# Nanobody design against ribosomal protein mL49

The starting design is a 113-residue nanobody that sits across two helices, and the loops beside them, of large ribosomal subunit protein mL49 from Cypriniformes. All structures and binding effects described here come from computation, not from laboratory measurement.

Target sequence: MNYIVTPPSLPYMIRRSRMHNVPVYSDIKHGNQHSTLLRKVEGDIWALNKDVKEFLLGLLGKEPPTQVNEVTGTIRIKGQFDKELKDWLLKKGF

Starting nanobody: QVQLQESGGGLVQAGGSLRLSCAASGNSVSENSNGWYRQAPGKEREFVAAILSSGSTHYADSVKGRFTISRDNAKNTVYLQMNSLKPEDTAVYYCASKLLTYWGQGTQVTVSS

This is the structural model for those sequences.
Amino acid sequence: MNYIVTPPSLPYMIRRSRMHNVPVYSDIKHGNQHSTLLRKVEGDIWALNKDVKEFLLGLLGKEPPTQVNEVTGTIRIKGQFDKELKDWLLKKGF
Amino acid sequence: QVQLQESGGGLVQAGGSLRLSCAASGNSVSENSNGWYRQAPGKEREFVAAILSSGSTHYADSVKGRFTISRDNAKNTVYLQMNSLKPEDTAVYYCASKLLTYWGQGTQVTVSS
Repeated sequence: MNYIVTPPSLPYMIRRSRMHNVPVYSDIKHGNQHSTLLRKVEGDIWALNKDVKEFLLGLLGKEPPTQVNEVTGTIRIKGQFDKELKDWLLKKGF
Repeated sequence: QVQLQESGGGLVQAGGSLRLSCAASGNSVSENSNGWYRQAPGKEREFVAAILSSGSTHYADSVKGRFTISRDNAKNTVYLQMNSLKPEDTAVYYCASKLLTYWGQGTQVTVSS
């Protein structure tokens, strides 16, 4: 078992979209309630959620509320952080 | 490469004001998150304020209502307006860009009582 298909350092993986983009999207409800969606998460999504909250804590001084959907492989974060999260995932190698 | 240059620090009496500037080169302040952090002697560096690429602003509870972060995209500069300064605000203030990847050298702010 010596073949490694993906980077082995993290307990989760995020698949790129068909257009090879990091699957981070912004969402607006009622015209002013911004959310950020991180999709296509595989593996330990709760570990990713923890890492996301730690990253945002360092960047913003607070952990925004998050919602994890294990069935769909998504994390929803209250606020507009799509650019920052996309850049952060790229820095991690995704 | 991104370079950040802070200015505007100094000695001020309690209740006074200072405006810190962080001039950036090598990236656009409007396309990145930018923030201010501070470190007092014997303490860990702590978050002060951030302005995200979206323009949204975020503040530590200890400075909320007294400090204002802003940016001037034409000058590629981020500012921290510090009002109603307290001795507890004494620290070296650092600006940071691009997800805490690039840091300035720091500028000393000293608030006397």

Numbering runs sequentially along each chain and follows no antibody scheme. The binder's CDR2 lays Leu52 against target Leu59, Leu60, Phe81 and Glu84, while Ser53 hydrogen-bonds to that glutamate. In CDR3, Leu99 rests among target Phe55, Leu59, Glu84, Asp87 and Trp88, and Thr101 bonds to target Lys91. In CDR1, the backbone of Glu31 bonds to target Lys83. The framework also takes part: Tyr37 bonds to the backbone of target Gly58 and Leu59, and Phe47 covers target Leu59 to Gly61. The starting design serves as the current lead until a candidate outperforms it.

Candidate 1. After S33P, L52T, K98D and T101S, the binder is predicted to hold the target more loosely than the current lead does. No reliable pose emerges, so the new contacts are unknown. Threonine offers less nonpolar surface than Leu52 to target Leu59, Leu60 and Phe81, and proline may distort CDR1, but the loss cannot be assigned to any one change.

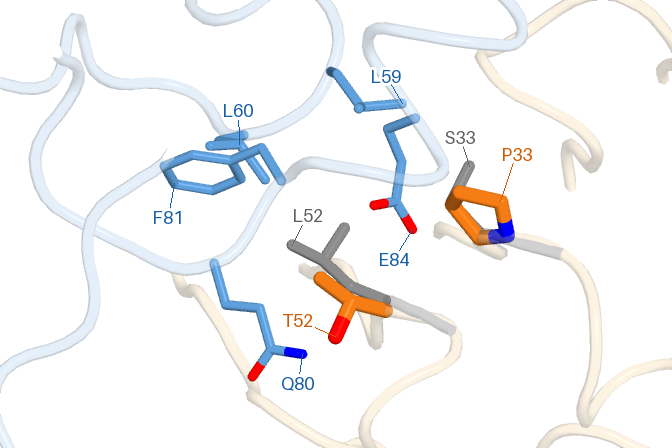
L52T and S33P laid onto the earlier pose near target Leu59, Leu60, Phe81 and Glu84, with old side chains gray, new ones orange and target residues blue. In every panel, a dashed line is a polar contact in that particular model; some don't hold up in repeat predictions, and the text doesn't count them.

Candidate 2. In predicted binding, the T101S variant is essentially unchanged. Serine keeps the hydrogen bond from this CDR3 position to target Lys91, which suggests that the methyl group of threonine contributes little. The current lead retains Thr101.

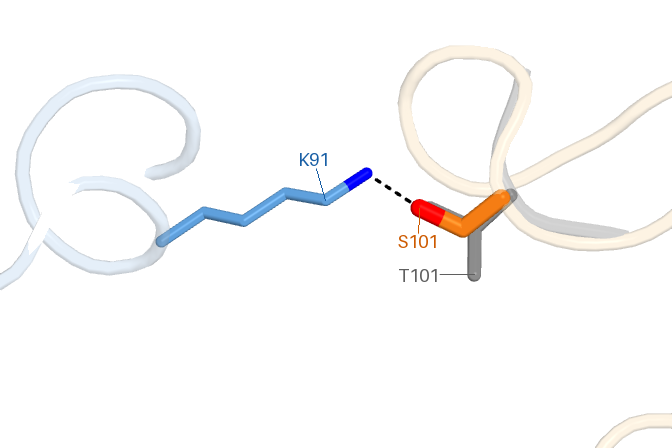
T101S beside target Lys91.

Candidate 3. The variant with L52I, S53D, S54T and L99M is predicted to be strongly affinity-lowering, and it cannot be placed on the target with confidence. Binder Ser53 bonds to target Glu84 through both backbone and side chain, so an aspartate there might repel its partner. The packing of binder Leu52, Ser54 and Leu99 may also suffer, leaving the cause open.

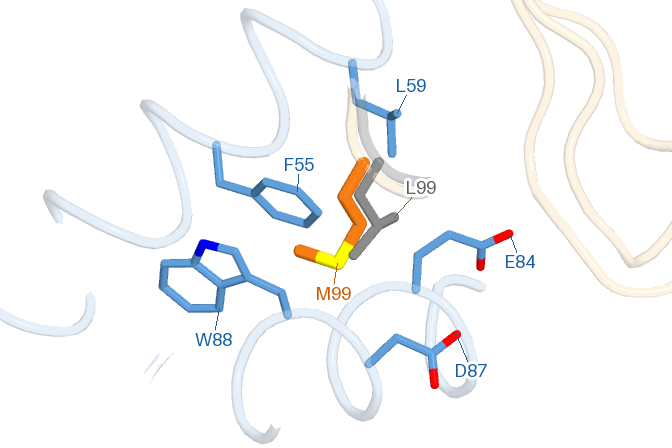
L99M laid onto the earlier pose, among target Phe55, Leu59, Glu84, Asp87 and Trp88.

Candidate 4. The variant carrying L52I, S54D, Y59L and T101G is modelled to associate about as readily as the current lead. Binder Ile52 keeps target Phe81 and Glu84 but loses both leucines. Asp54 and Gly101 only graze target Gln80 and Lys91 respectively, and binder position 59 has no steady contact either way. New contacts, including a hydrogen bond from binder Ser33 to target Glu84, may offset the losses. None of these changes is kept.

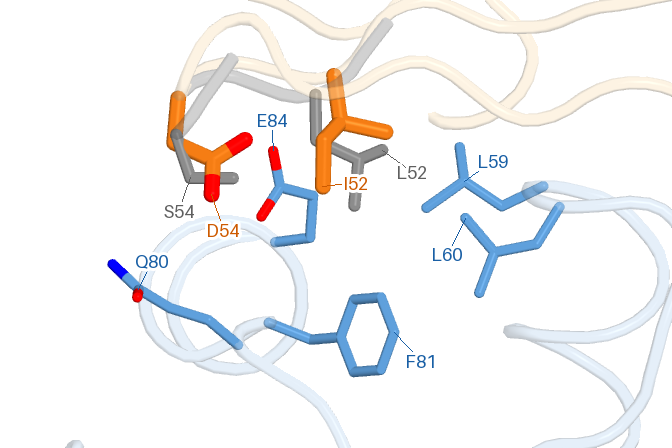
L52I and S54D with target Leu59, Leu60, Gln80, Phe81 and Glu84.

Candidate 5. With H58V, the binder is expected to grip the target far worse. His58 in CDR2 lies against target Leu60, whereas the valine variant has no dependable pose. A nonpolar side chain might seem a natural partner for leucine, but short, branched valine may lack the reach or the polar group this position needs.

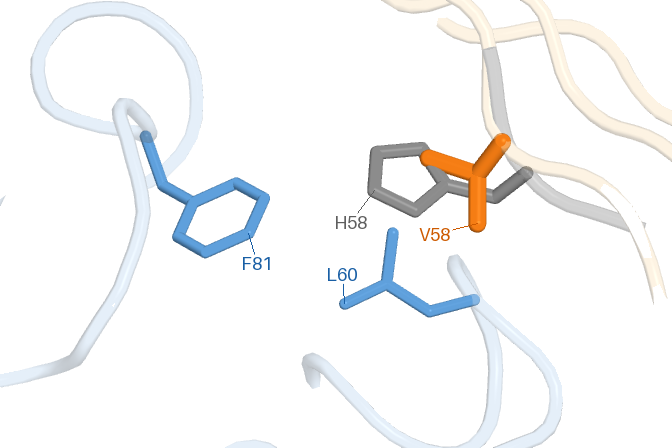
H58V near target Leu60 and Phe81.

Candidate 6. If we introduce L100M, predicted binding holds steady. Leu100 in CDR3 touches target Gly58, while methionine finds no lasting partner, and binder Tyr37 and Leu99 lose their contacts with target Leu59. These particular contacts appear to be dispensable here. The starting design remains the current lead.

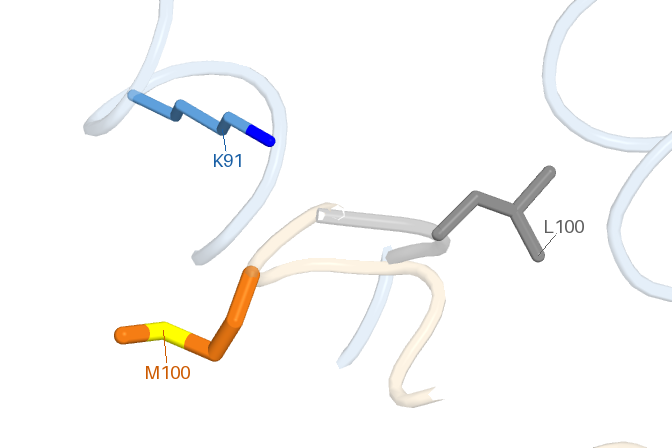
L100M near target Lys91, with the old binder laid onto the new pose.

Candidate 7. After S54R, the binder is computed to hold the target more tightly than the current lead does. Arginine preserves this CDR2 position's contact with target Gln80 and adds a salt bridge to target Asp82. Its length and positive charge probably account for the gain, although binder Ser53 also comes to rest against target Lys83. The bond from binder Tyr37 to target Leu59 is lost. S54R is carried forward.

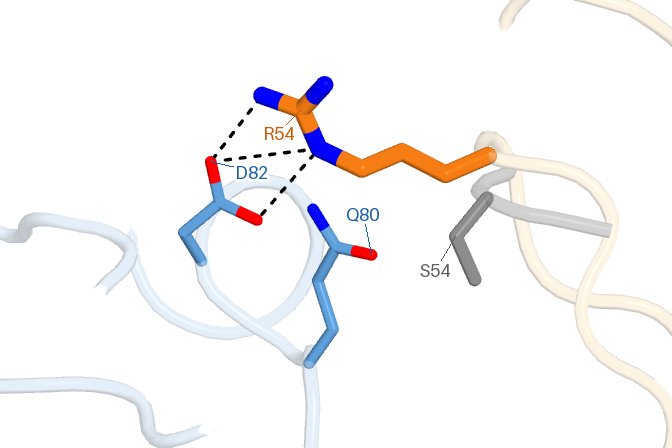
S54R with target Gln80 and Asp82.

Candidate 8. Binding-wise, the H58Y variant is predicted to be about the same. Tyrosine retains the contact with target Leu60 and extends to target Lys62, without evident benefit. Unlike valine, it shares histidine's reach and capacity for hydrogen bonding, which may be why it is tolerated. The current lead keeps His58.

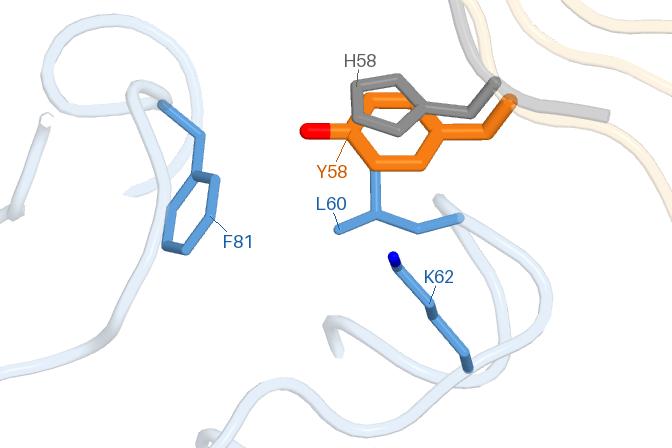
H58Y alongside target Leu60, Lys62 and Phe81.

Candidate 9. Variant R54Q is computed to be affinity-lowering. Glutamine forms a hydrogen bond to the backbone of target Gln80 but gives up the salt bridge to target Asp82. The neutral bond seems an incomplete substitute for the charge pair, and Arg54 stays.

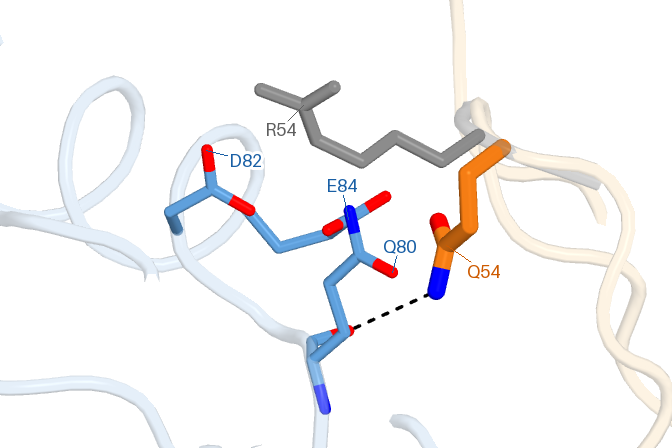
R54Q near target Gln80, Asp82 and Glu84.

Candidate 10. The S33Y variant is predicted to associate more readily than the current lead. In that lead, Ser33 of CDR1 only brushes target Leu59 and Glu84. Tyrosine lies against Leu59 and hydrogen-bonds to its backbone, apparently spanning a gap too wide for serine. Nearby, binder Leu100 shifts from target Gly58 to Leu59, which binder Leu52 releases. S33Y joins the current lead.

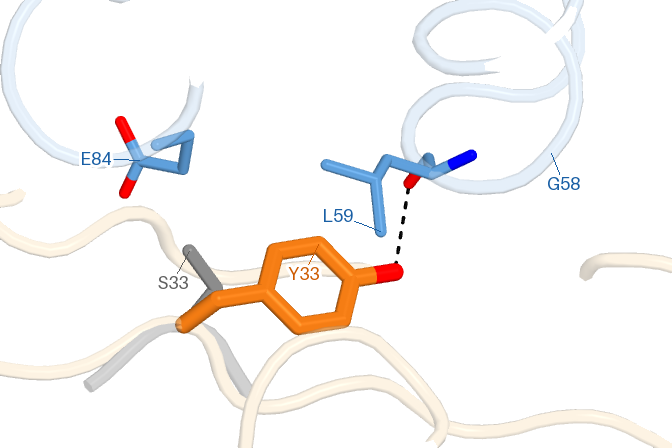
S33Y with target Gly58, Leu59 and Glu84.

Candidate 11. With L99K, the modelled grip on the target is far worse. The CDR3 lysine still touches target Phe55, Asp87 and Trp88, and even bonds to the Asp87 backbone. However, it loses target Leu59 and Glu84 and brings its positive charge close to target Lys91. Repulsion and the cost of placing a charge beside nonpolar surface are plausible causes.

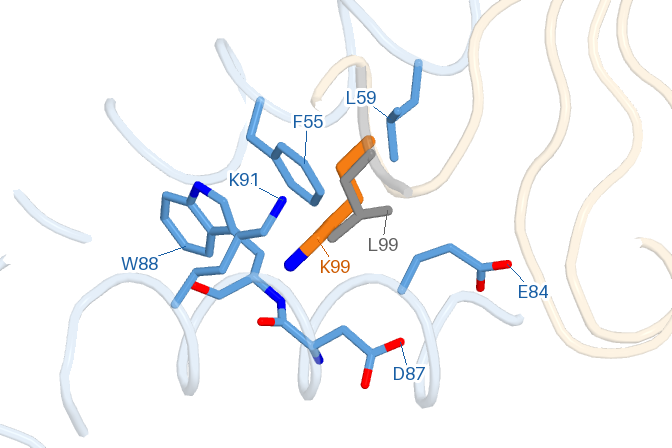
L99K among target Phe55, Leu59, Glu84, Asp87, Trp88 and Lys91.

Candidate 12. If we introduce R54L, the prediction is looser binding. Leucine maintains contact with target Gln80 but cannot pair with target Asp82. Polar glutamine and nonpolar leucine both fall short of arginine, which points to the salt bridge as the useful feature.

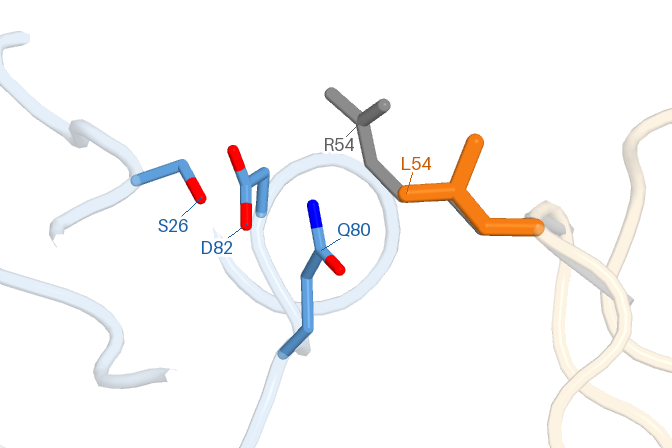
R54L with target Ser26, Gln80 and Asp82.

Candidate 13. After L52F, the binder is expected to hold on more tightly than the current lead does. Phenylalanine keeps target Leu60, Phe81 and Glu84 and recovers target Leu59, so the larger ring probably fills this mostly hydrophobic patch better. Binder Asn32 gains a bond to target Lys83 and binder Tyr33 meets target Glu84, while binder Leu99 leaves target Leu59. L52F is carried forward.

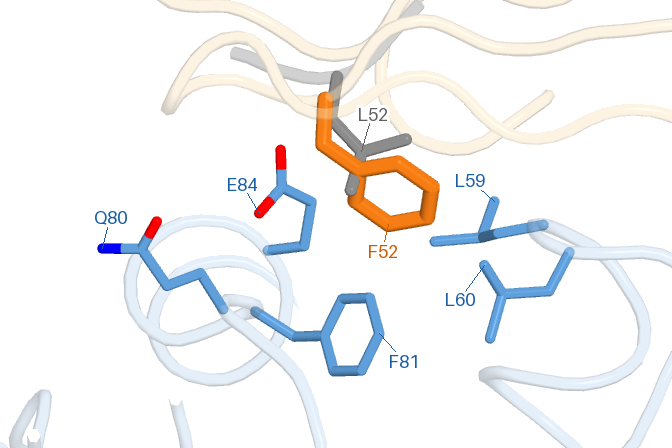
L52F amid target Leu59, Leu60, Gln80, Phe81 and Glu84.

Candidate 14. For the variant combining H58N, K98G, L99N and T101S, predicted binding is improved. Binder Asn58 still touches target Leu60 and adds a hydrogen bond to its backbone. Binder Asn99 gives up target Asp87 and Trp88, stays against Phe55 and Glu84, and bonds to the Glu84 backbone. Ser101 preserves the bond to target Lys91, and position 98 has no steady contact before or after. Target Lys83 now bonds to the backbone of binder Glu31 in place of Asn32. The asparagine bonds are a plausible source of the gain, but no single change can be credited. All four enter the current lead.

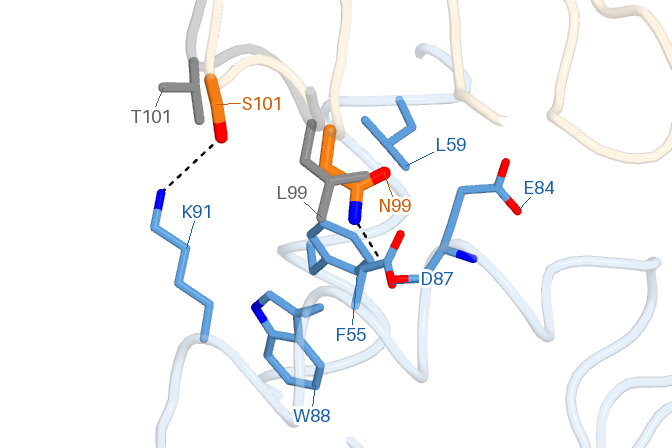
L99N and T101S with target Phe55, Glu84, Asp87, Trp88 and Lys91.

Candidate 15. Variant Y33S is modelled as strongly affinity-lowering. The restored serine touches target Glu84 but loses both the packing and the backbone hydrogen bond at target Leu59. This supports the reading that tyrosine's reach matters, even after the neighbouring loops have changed.

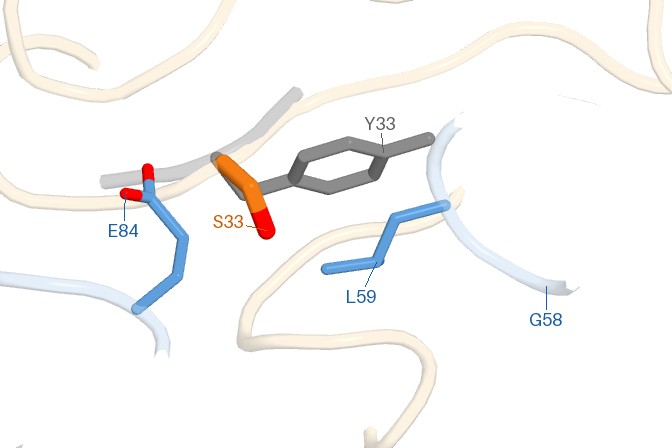
Y33S beside target Gly58, Leu59 and Glu84.

Candidate 16. The E31L variant is computed to associate far less readily than the current lead. The backbone of Glu31 in CDR1 bonds to target Lys83, while leucine makes no stable contact. Since leucine has the same backbone, the contacts do not fully explain the result. Glutamate may help shape the loop or attract the lysine from a distance.

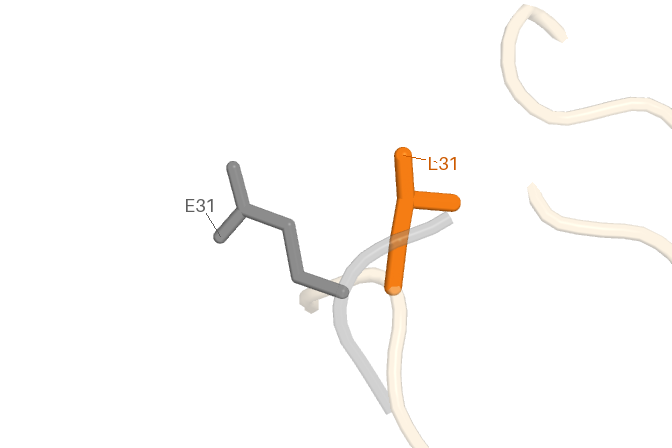
E31L, with no target residue near enough to be drawn.

Candidate 17. With R54S, the binder is predicted to grip the target far worse, and its placement becomes uncertain. Serine cannot supply the salt bridge to target Asp82. The starting design does find a pose with Ser54, so the reworked interface may depend on arginine more than the earlier one does.

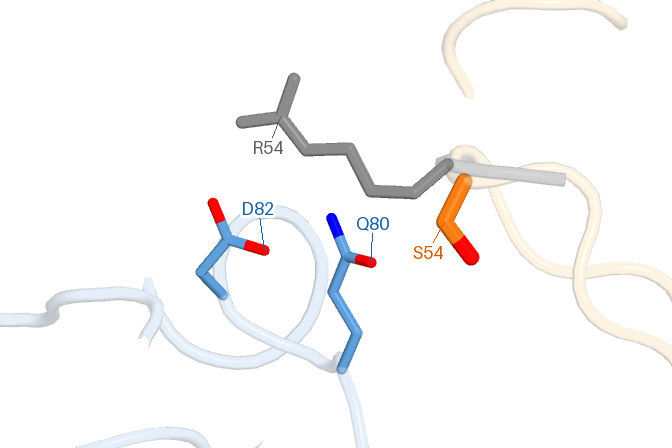
R54S near target Gln80 and Asp82.

Candidate 18. If we introduce F52K, we expect much looser binding. No trustworthy pose results. Lysine would put a charge where the phenylalanine ring meets target Leu59, Leu60 and Phe81, and the nearby negative charge of target Glu84 apparently does not compensate.

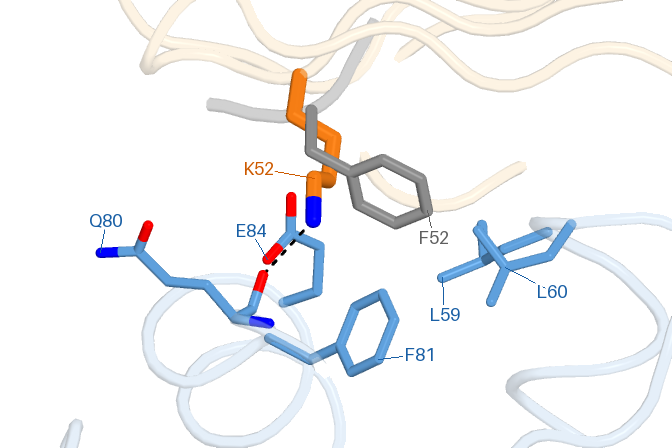
F52K with target Leu59, Leu60, Gln80, Phe81 and Glu84.

Candidate 19. After S53T, the modelled hold on the target is about as tight as the current lead's. Threonine reproduces both hydrogen bonds to target Glu84 and the contact with target Lys83. The shared hydroxyl seems sufficient, with room for the extra methyl group but no reward for it. Ser53 stays.

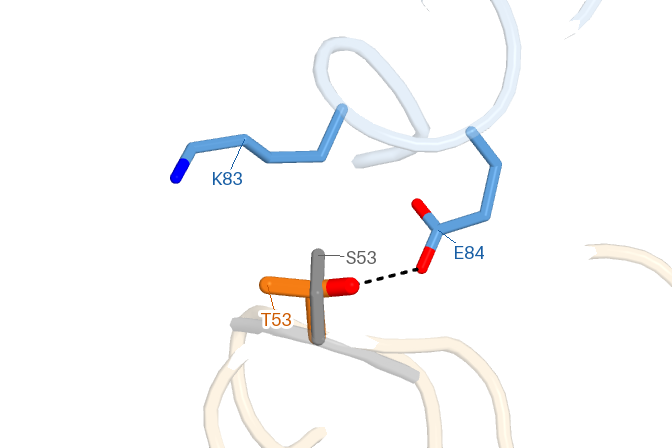
S53T beside target Lys83 and Glu84.

The best design overall is candidate 14, which differs from the start by S33Y, L52F, S54R, H58N, K98G, L99N and T101S. It is predicted to bind far better than the starting design, and its interface is modelled with confidence.

Final sequence: QVQLQESGGGLVQAGGSLRLSCAASGNSVSENYNGWYRQAPGKEREFVAAIFSRGSTNYADSVKGRFTISRDNAKNTVYLQMNSLKPEDTAVYYCASGNLSYWGQGTQVTVSS

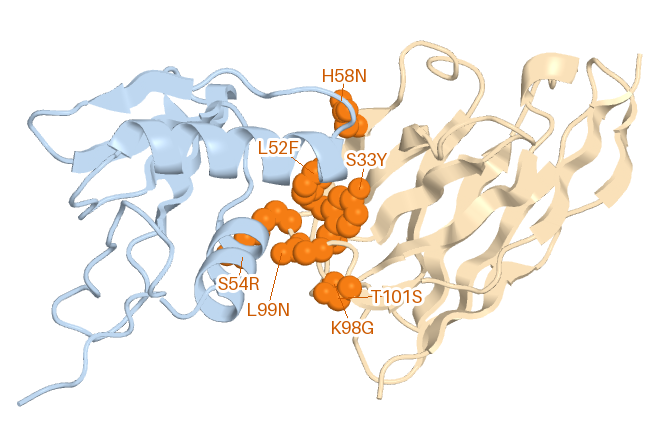
The whole final complex, with the target pale blue, the binder pale orange and the side chains that differ from the start as orange spheres.

Against this target, the predictions favor a binder that covers the hydrophobic patch of Leu59, Leu60 and Phe81 and makes polar contacts around it. Single changes support three gains: phenylalanine at binder position 52 to fill the patch, tyrosine at 33 to reach target Leu59 and its backbone, and arginine at 54 to pair with target Asp82. The predictions also favor keeping binder Glu31 near target Lys83. Framework Tyr37 and Phe47 remain in the interface, although no candidate tests them.

Either serine or threonine suits binder position 53, facing target Glu84, and position 101, facing target Lys91. Position 58 accepts histidine or tyrosine, and asparagines at 58 and 99 offer bonds to the target backbone, though they are favored only as part of a combined change. The choices predicted to weaken binding, and so to avoid, are lysine at 52 or 99, valine at 58, leucine at 31, a return to serine at 33, and an uncharged replacement for Arg54.